# A nanobody against a RidA family protein, edit by edit

The starting design is a nanobody that rests all three CDRs against a RidA family protein from Pseudomonadota.

Target: HPSPDVKVQTAKVLEKIDGFLEQAGIDKTRLVSAQVWLADIARDFAGMNEVWDAWVPAGHAPARATVEAKLAAPHLLVEIAVVAAQR

Starting nanobody: EVQLVESGGGLVQPGGSLRLSCAASGFTFRILGIGWFRQAPGQEREFVALIWWKSGNPDYSDSARGRFTISRDNAKNTVYLQMNSLKPEDTGVYFCAAVRIGRDPTKPANYYWGQGTQVTVSS

Predicted complex (target, then binder):
């Protein structure tokens, strides 16, 4: 498999988010807000955005804040939390 | 319907070179990346190389790095794998594979697969 850089990790997190939304019976057009944490924002902002921007549905982008933070483990480069509206 | 059509496989002597091509068509979704996997008889498919679609940046397995080059034609949905310094252990069926935006590229089940092209490295 490809190396687990920020693009791979962002794709992995977004797949999990799609799965959670599916379990709730809604899709990502119902997202209201997102918080993104990066371990190294200067290095990884562009790579995270490459994957995020392609994933966001046109006309339904959630409000997003992106900041740098020390994450739960040293290999983790990105964490994303979202809020979605019920159908 | 998504189609990935590989070509360029064949028989080559050790130390030789081959260039594989993958013509990709029929996508109704945005692509995260397109790459190559290979499968030797009796073994699992293994990752060889991936090109990230938006940036054009490559990623390689340890066995491919330094010998293989993945590239794409900017005007076409075509991906190439230039394989140099081929060894008998490179023998196998080479599959082109695409992963859509929103899917984990470390999971083989998330890929759309081509039919494969045979590469045989033997004297």
């Amino acid at each position: 498999h490809p190396s687990p850089d920020v693009k791979v990790q962002t794709a992995k997190v977004l797949e999990k988010i799609d799965g959670f939304l599916e379990q709730a019976g809604i899709d990502k057009t119902r997202l209201v807000s997102a918080q993104v944490w990066l371990a190294d924002i200067a290095r990884d902002f562009a790579g995270m955005n490459e994957v995020w921007d392609a994933w966001v549905p046109a006309g339904h982008a959630p409000a997003r804040a992106t900041v740098e933070a020390k994450l739960a483990a040293p290999h983790l480069l990105v964490e994303i939390a979202v809020v979605a509206a019920q159908r | 319907e998504v189609q990935l059509v590989e070509s360029g496989g064949g028989l080559v002597q050790p130390g030789g070179s081959l260039r594989l091509s993958c013509a990709a068509s029929g996508f109704t979704f945005r692509i995260l990346g397109i790459g190559w996997f290979r499968q030797a008889p009796g073994q699992e498919r293994e990752f060889v190389a991936l090109i990230w679609w938006k940036s054009g940046n490559p990623d390689y397995s340890d066995s491919a790095r330094g010998r293989f080059t993945i590239s794409r034609d900017n005007a076409k949905n075509t991906v190439y794998l230039q394989m140099n310094s081929l060894k008998p252990e490179d023998t196998g069926v080479y599959f082109c594979a695409a992963v859509r935006i929103g899917r984990d590229p470390t999971k083989p089940a998330n890929y759309y697969w081509g039919q494969g092209t045979q590469v045989t490295v033997s004297s």

Numbering runs sequentially along each chain, without an antibody scheme. The target's N-terminal His1, Pro2 and Ser3 lie against a binder surface formed by Phe47, Leu50, Asp59, Pro105 and Thr106. The helix that follows presents Lys7 and Val8 to the binder's Trp52, and Lys12 and Glu15 to CDR3. Along another helical stretch of the target, Glu50 meets CDR2, while Ala54 and Trp55 meet the binder's Ile101, with its Arg30 alongside.

All structures and outcomes here are predicted rather than measured, and real binding may differ.

## 1. W52S

W52S, in CDR2, is predicted to impair binding severely. The parent's tryptophan lies against target Lys7 and Val8, and with serine the nanobody has no reliable placement. A small hydroxyl side chain probably cannot replace that broad nonpolar surface.

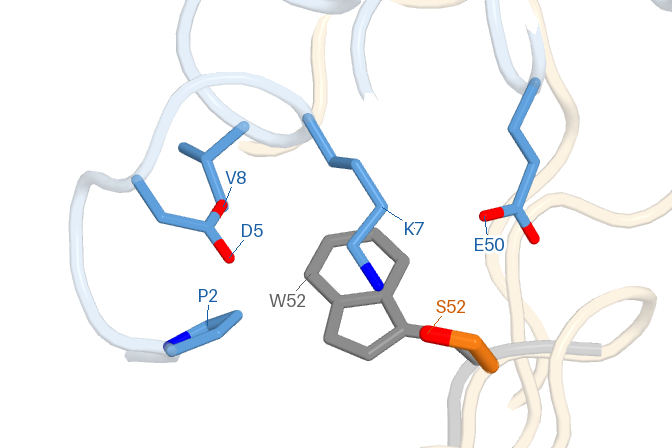
W52S on the parent's pose near target Lys7 and Val8, with the old side chain gray, the new orange and target residues blue. Each close-up shows one of several predicted models, with close polar atoms joined by dashes; some don't hold up in repeat predictions, and the text doesn't count them.

## 2. K107S

Predicted affinity decreases sharply with K107S. This CDR3 lysine forms a salt bridge with target Glu15. Serine has neither the charge nor the reach, which may be why the docking becomes uncertain.

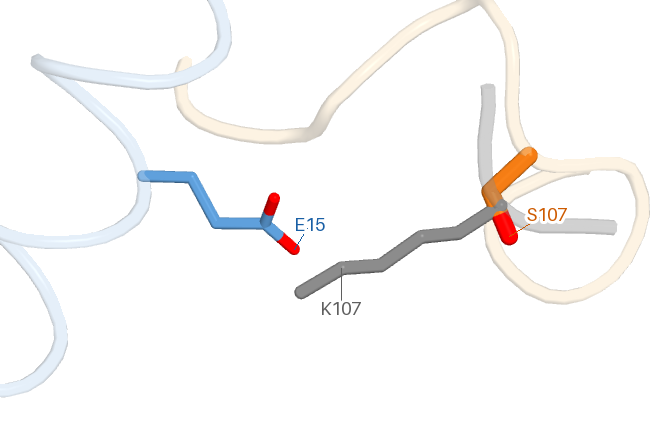
K107S beside target Glu15.

## 3. S55R

S55R comes out far behind in the prediction. Ser55 in CDR2 hydrogen-bonds through its backbone to target Glu50. Arginine might seem a good partner for that acid, but no convincing complex forms, perhaps because of its bulk or the nearby target Lys7.

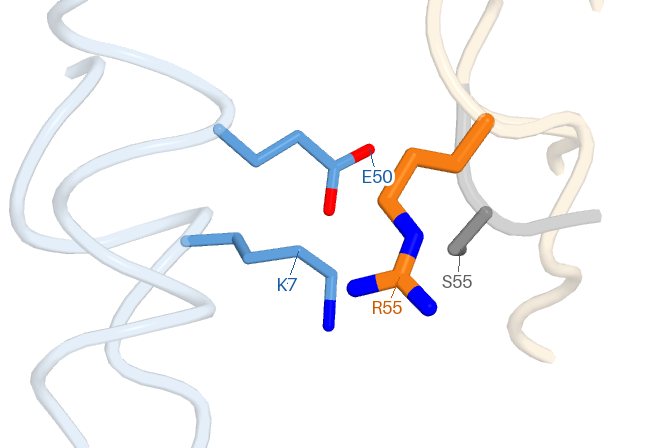
S55R with target Lys7 and Glu50.

## 4. N110L

With N110L, the modelled interaction gets much weaker. The CDR3 asparagine hydrogen-bonds to target Glu15, and the variant lacks a dependable pose. Leucine would leave a nonpolar group beside the carboxylate, with no hydrogen bond to offer.

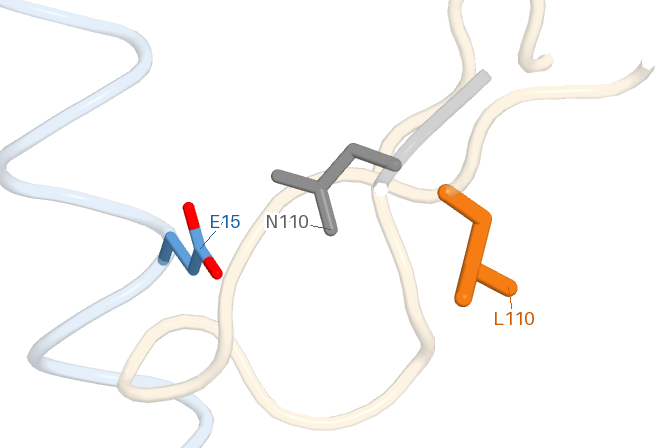
N110L on the parent's pose, beside target Glu15.

## 5. G102R

G102R is computed to be strongly unfavorable. Gly102 in CDR3 only grazes target Ala11, Glu15, Asp18 and Trp55, yet arginine leaves the binding mode unresolved. There may be little room here, or the loop may need glycine's backbone freedom.

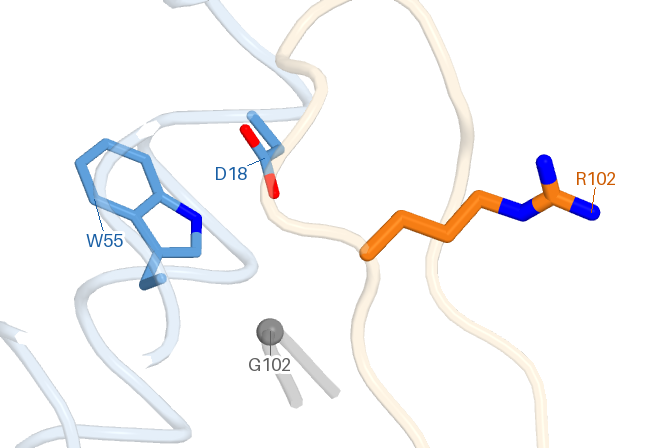
G102R on the parent's pose, near target Asp18 and Trp55.

## 6. Y111S

Y111S brings a large decrease in predicted affinity. The tyrosine's glancing contact with target Pro2 hardly explains why the variant cannot be placed reliably. Its ring may instead help support CDR3.

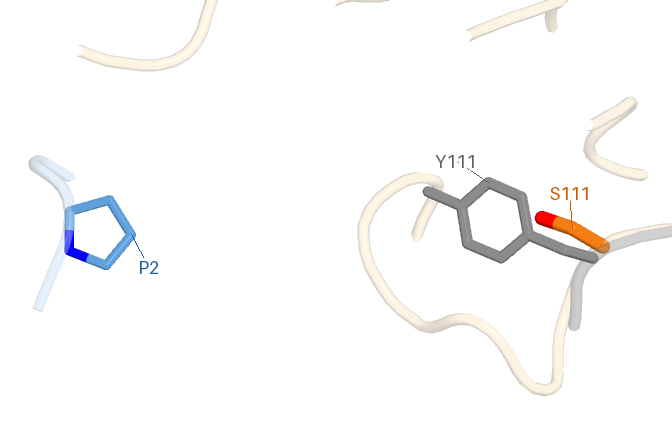
Y111S near target Pro2.

## 7. P105L

The prediction puts P105L far behind the parent. Pro105 in CDR3 nestles against target Pro2 and Val8, whereas leucine gives no trustworthy arrangement. Hydrophobicity alone seems insufficient, and the ring's compact shape or backbone constraint probably matters.

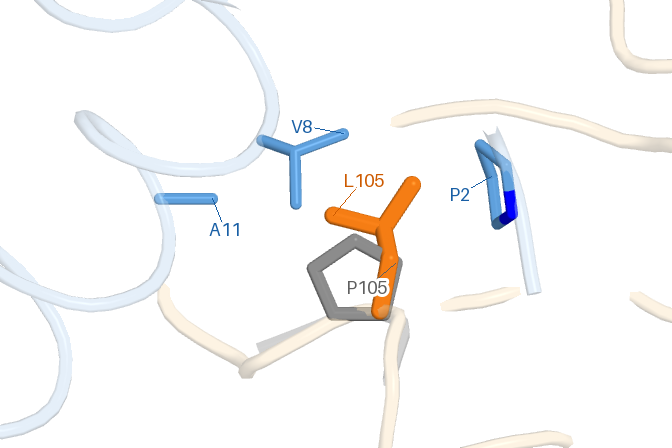
P105L among target Pro2, Val8 and Ala11.

## 8. T106N

T106N is predicted to impair binding greatly. The CDR3 threonine rests on target His1 and hydrogen-bonds to Lys12. Asparagine is also polar, but the pose becomes doubtful, suggesting that threonine's branched shape and hydroxyl position count.

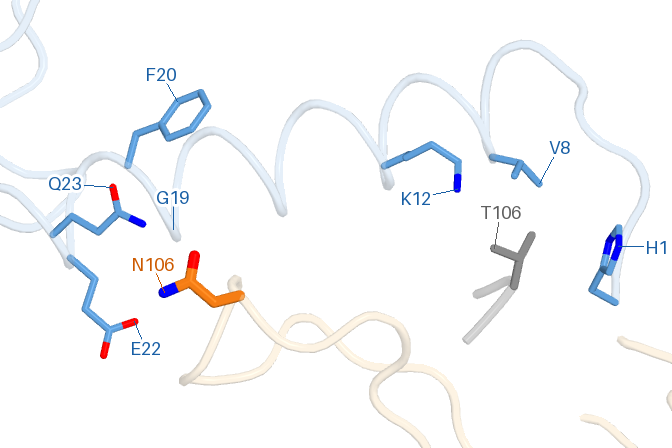
T106N on the parent's pose, with target residues including His1, Val8 and Lys12.

## 9. K54G

K54G is predicted to improve binding and is carried forward. The CDR2 lysine lies against target Glu50 and bonds to it through the backbone, while glycine only brushes it. Elsewhere, however, binder Ser55 gains a hydrogen bond to Glu50, and binder Leu32 settles onto target Val51. Removing the side chain plausibly lets these neighbours seat better.

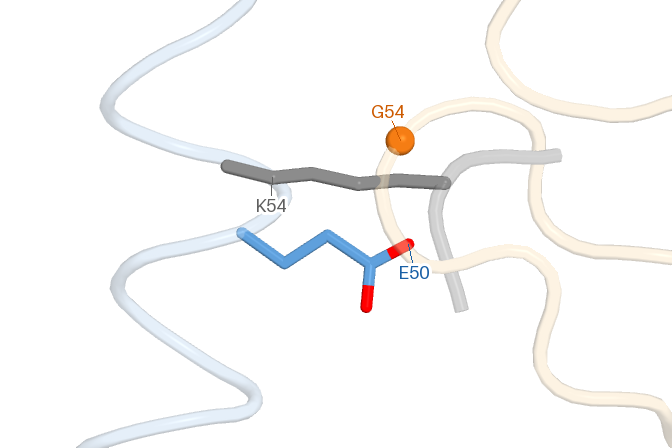
K54G beside target Glu50.

## 10. I34M

I34M leaves predicted affinity about the same and is not kept. Neither side chain at this CDR1 position makes steady contact with the target. Binder Thr106 gains packing against target Lys12, without evident benefit.

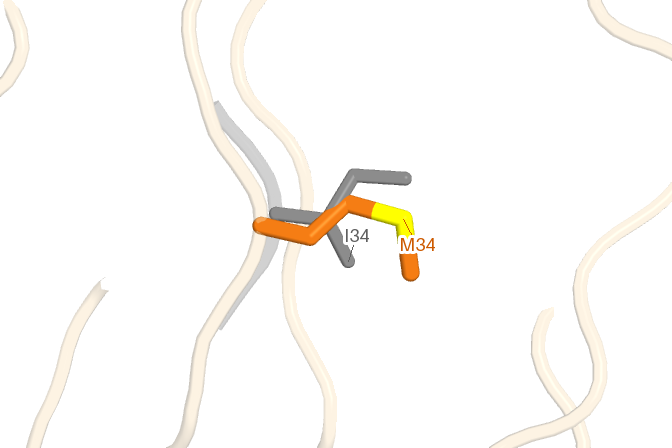
I34M, with no target residue close enough to draw.

## 11. R103G

The modelled interaction gets far weaker with R103G. Arg103 only skims target Ala11 and Glu15, so its contacts do not account for the loss of a well-defined complex. Glycine, next to the binder's Gly102, may make CDR3 too flexible.

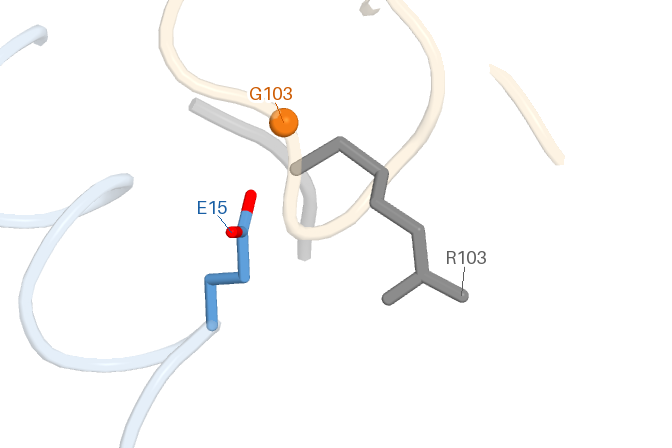
R103G on the parent's pose, near target Glu15.

## 12. N57S

N57S comes out ahead in the prediction and joins K54G in the parent. Both asparagine and serine at this CDR2 position make only marginal contact with target Lys7. The contacts do not explain the gain, though serine may suit the local loop shape better.

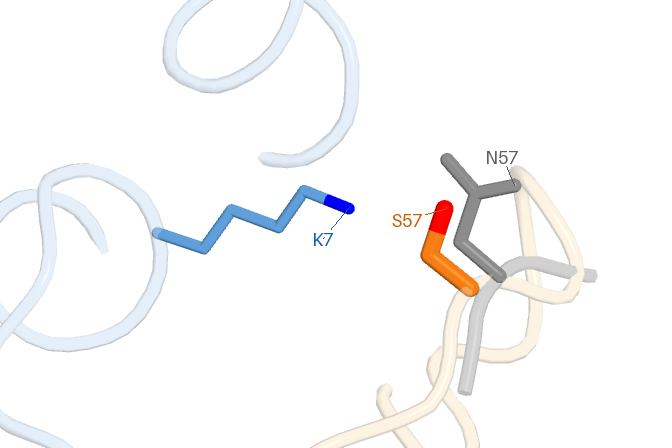
N57S near target Lys7.

## 13. W52Q

W52Q is computed to be highly unfavorable. Glutamine is longer than the serine tried here earlier, but again no credible pose emerges. Together the variants suggest that target Val8 and the aliphatic part of Lys7 need the indole's large, flat face.

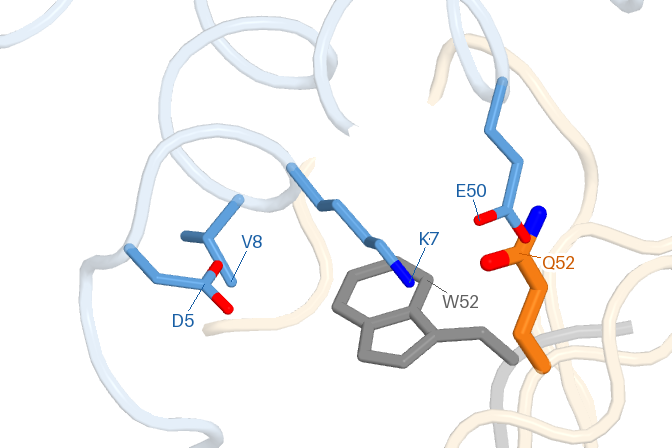
W52Q on the parent's pose, near target Lys7 and Val8.

## 14. I101V

Predicted affinity increases with I101V, which is added to the parent. Valine sits against target Ala54 and Trp55 just as isoleucine does. With the partners unchanged, the reason is uncertain, but the shorter branched side chain may let CDR3 fit more comfortably.

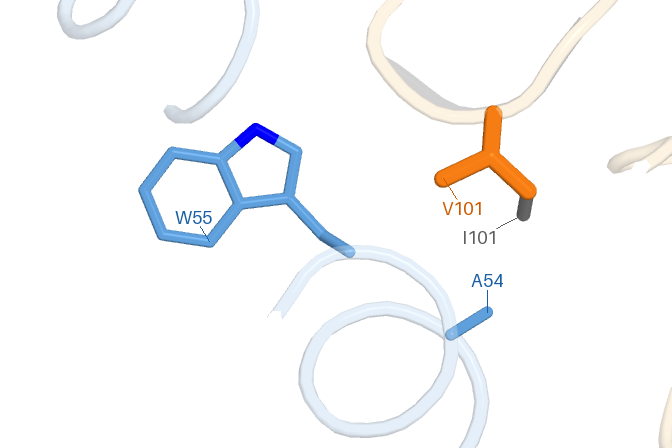
I101V with target Ala54 and Trp55.

## 15. R30F

R30F is predicted to impair binding. In the current parent, this CDR1 arginine hydrogen-bonds to the backbone of target Ala54 and Val56. Phenylalanine cannot donate such bonds and finds no lasting contact in exchange, which likely explains the cost.

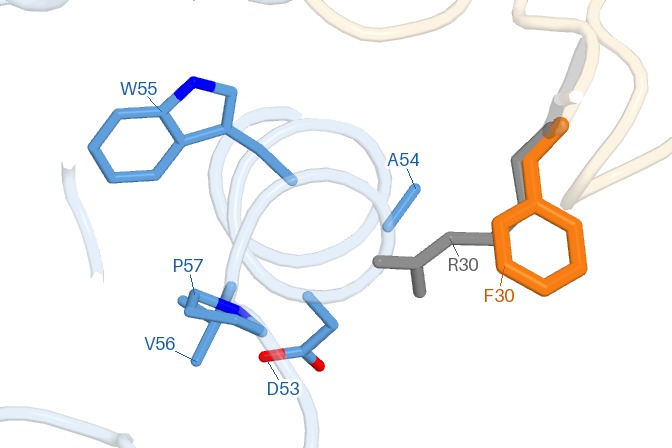
R30F near target Ala54, Trp55 and Val56.

## 16. R103V

R103V comes out behind in the prediction. Like arginine, valine only skims target Ala11 and Glu15, but binder Thr106 loses its hydrogen bond to target Lys12. As with glycine here, the effect may act through CDR3 conformation.

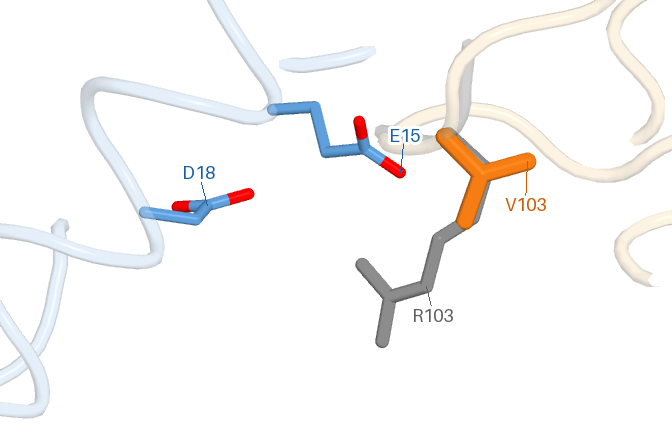
R103V near target Glu15 and Asp18.

## 17. D59E

With D59E, predicted affinity decreases. Asp59 in CDR2 fits against target Pro2 and Ser3, hydrogen-bonding to the serine's backbone and side chain. Glutamate loses these contacts and sits close to target Asp5. The extra methylene apparently carries the carboxylate past its partners and toward a like charge.

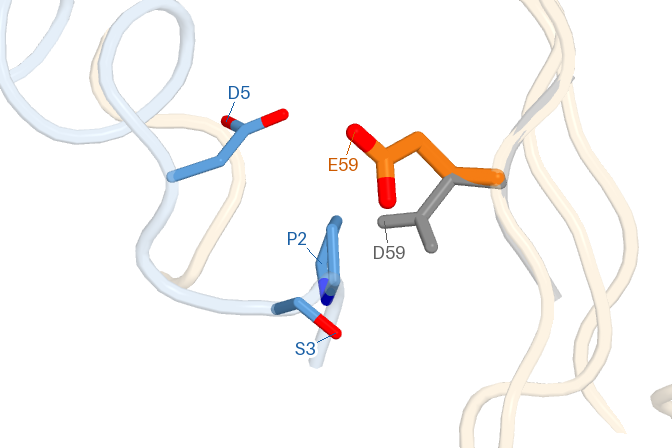
D59E with target Pro2, Ser3 and Asp5.

## 18. S57G

S57G makes the modelled interaction much weaker. Position 57 still just grazes target Lys7, but its neighbours lose hydrogen bonds present in the current parent: from the Gly54 backbone to target Glu50, and from Ser55 to target Lys7. Another glycine probably loosens or reshapes the CDR2 turn.

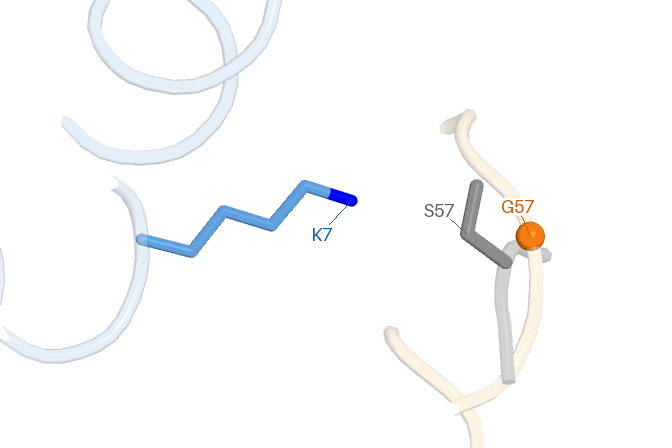
S57G near target Lys7.

## 19. D104N

D104N is computed to be very unfavorable. Asp104 in CDR3 packs against target Lys12 and forms a salt bridge with it, despite lying near the like-charged Glu15. Asparagine rests against Glu15 instead, and binder Thr106 loses its hydrogen bond to Lys12. Holding that lysine seems to outweigh any relief from repulsion.

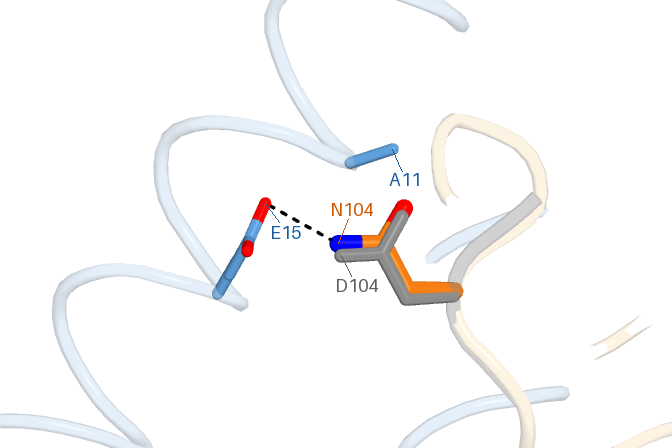
D104N with the parent laid onto the variant's pose, near target Ala11 and Glu15.

## The final design and what the target wants

The best design combines K54G, N57S and I101V, and comes out far ahead of the start in the prediction, with a confidently modelled interface.

Final nanobody: EVQLVESGGGLVQPGGSLRLSCAASGFTFRILGIGWFRQAPGQEREFVALIWWGSGSPDYSDSARGRFTISRDNAKNTVYLQMNSLKPEDTGVYFCAAVRVGRDPTKPANYYWGQGTQVTVSS

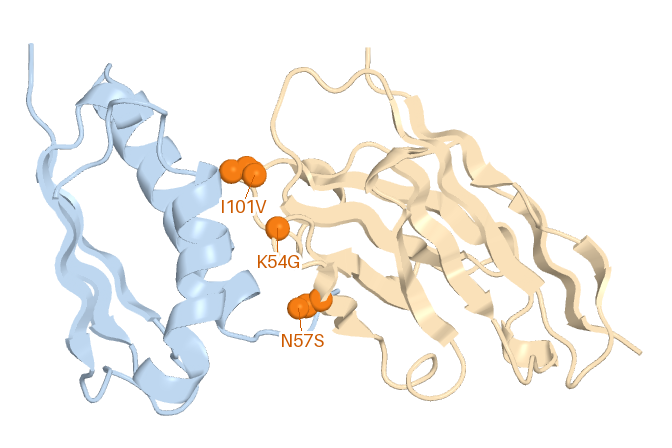
The final complex, with the target pale blue, the binder pale orange and side chains that differ from the start as orange spheres.

The predictions favor a binder that cradles the target's N-terminus and the helix after it. That means a large aromatic at binder position 52 against target Lys7 and Val8, proline at 105 against Val8 and Ala11, and a short acid at 59 for Ser3. Binder Phe47 and Leu50 add nonpolar packing, though neither is varied.

The target's charged pair is best met by matched partners in CDR3: Asp104 and Thr106 for Lys12, and Lys107 and Asn110 for Glu15. Along the other helical stretch, the predictions prefer the binder's small Gly54 and Ser55 at target Glu50, a compact Val101 against Ala54 and Trp55, and Arg30 as a donor to the target backbone.

They argue against removing the salt bridges, lengthening the acid at 59, or placing arginine at 55 or 102. Light contact does not make a position free, either: binder Ser57, Arg103 and Tyr111 scarcely meet the target, yet trimming any of them sharply lowers predicted affinity.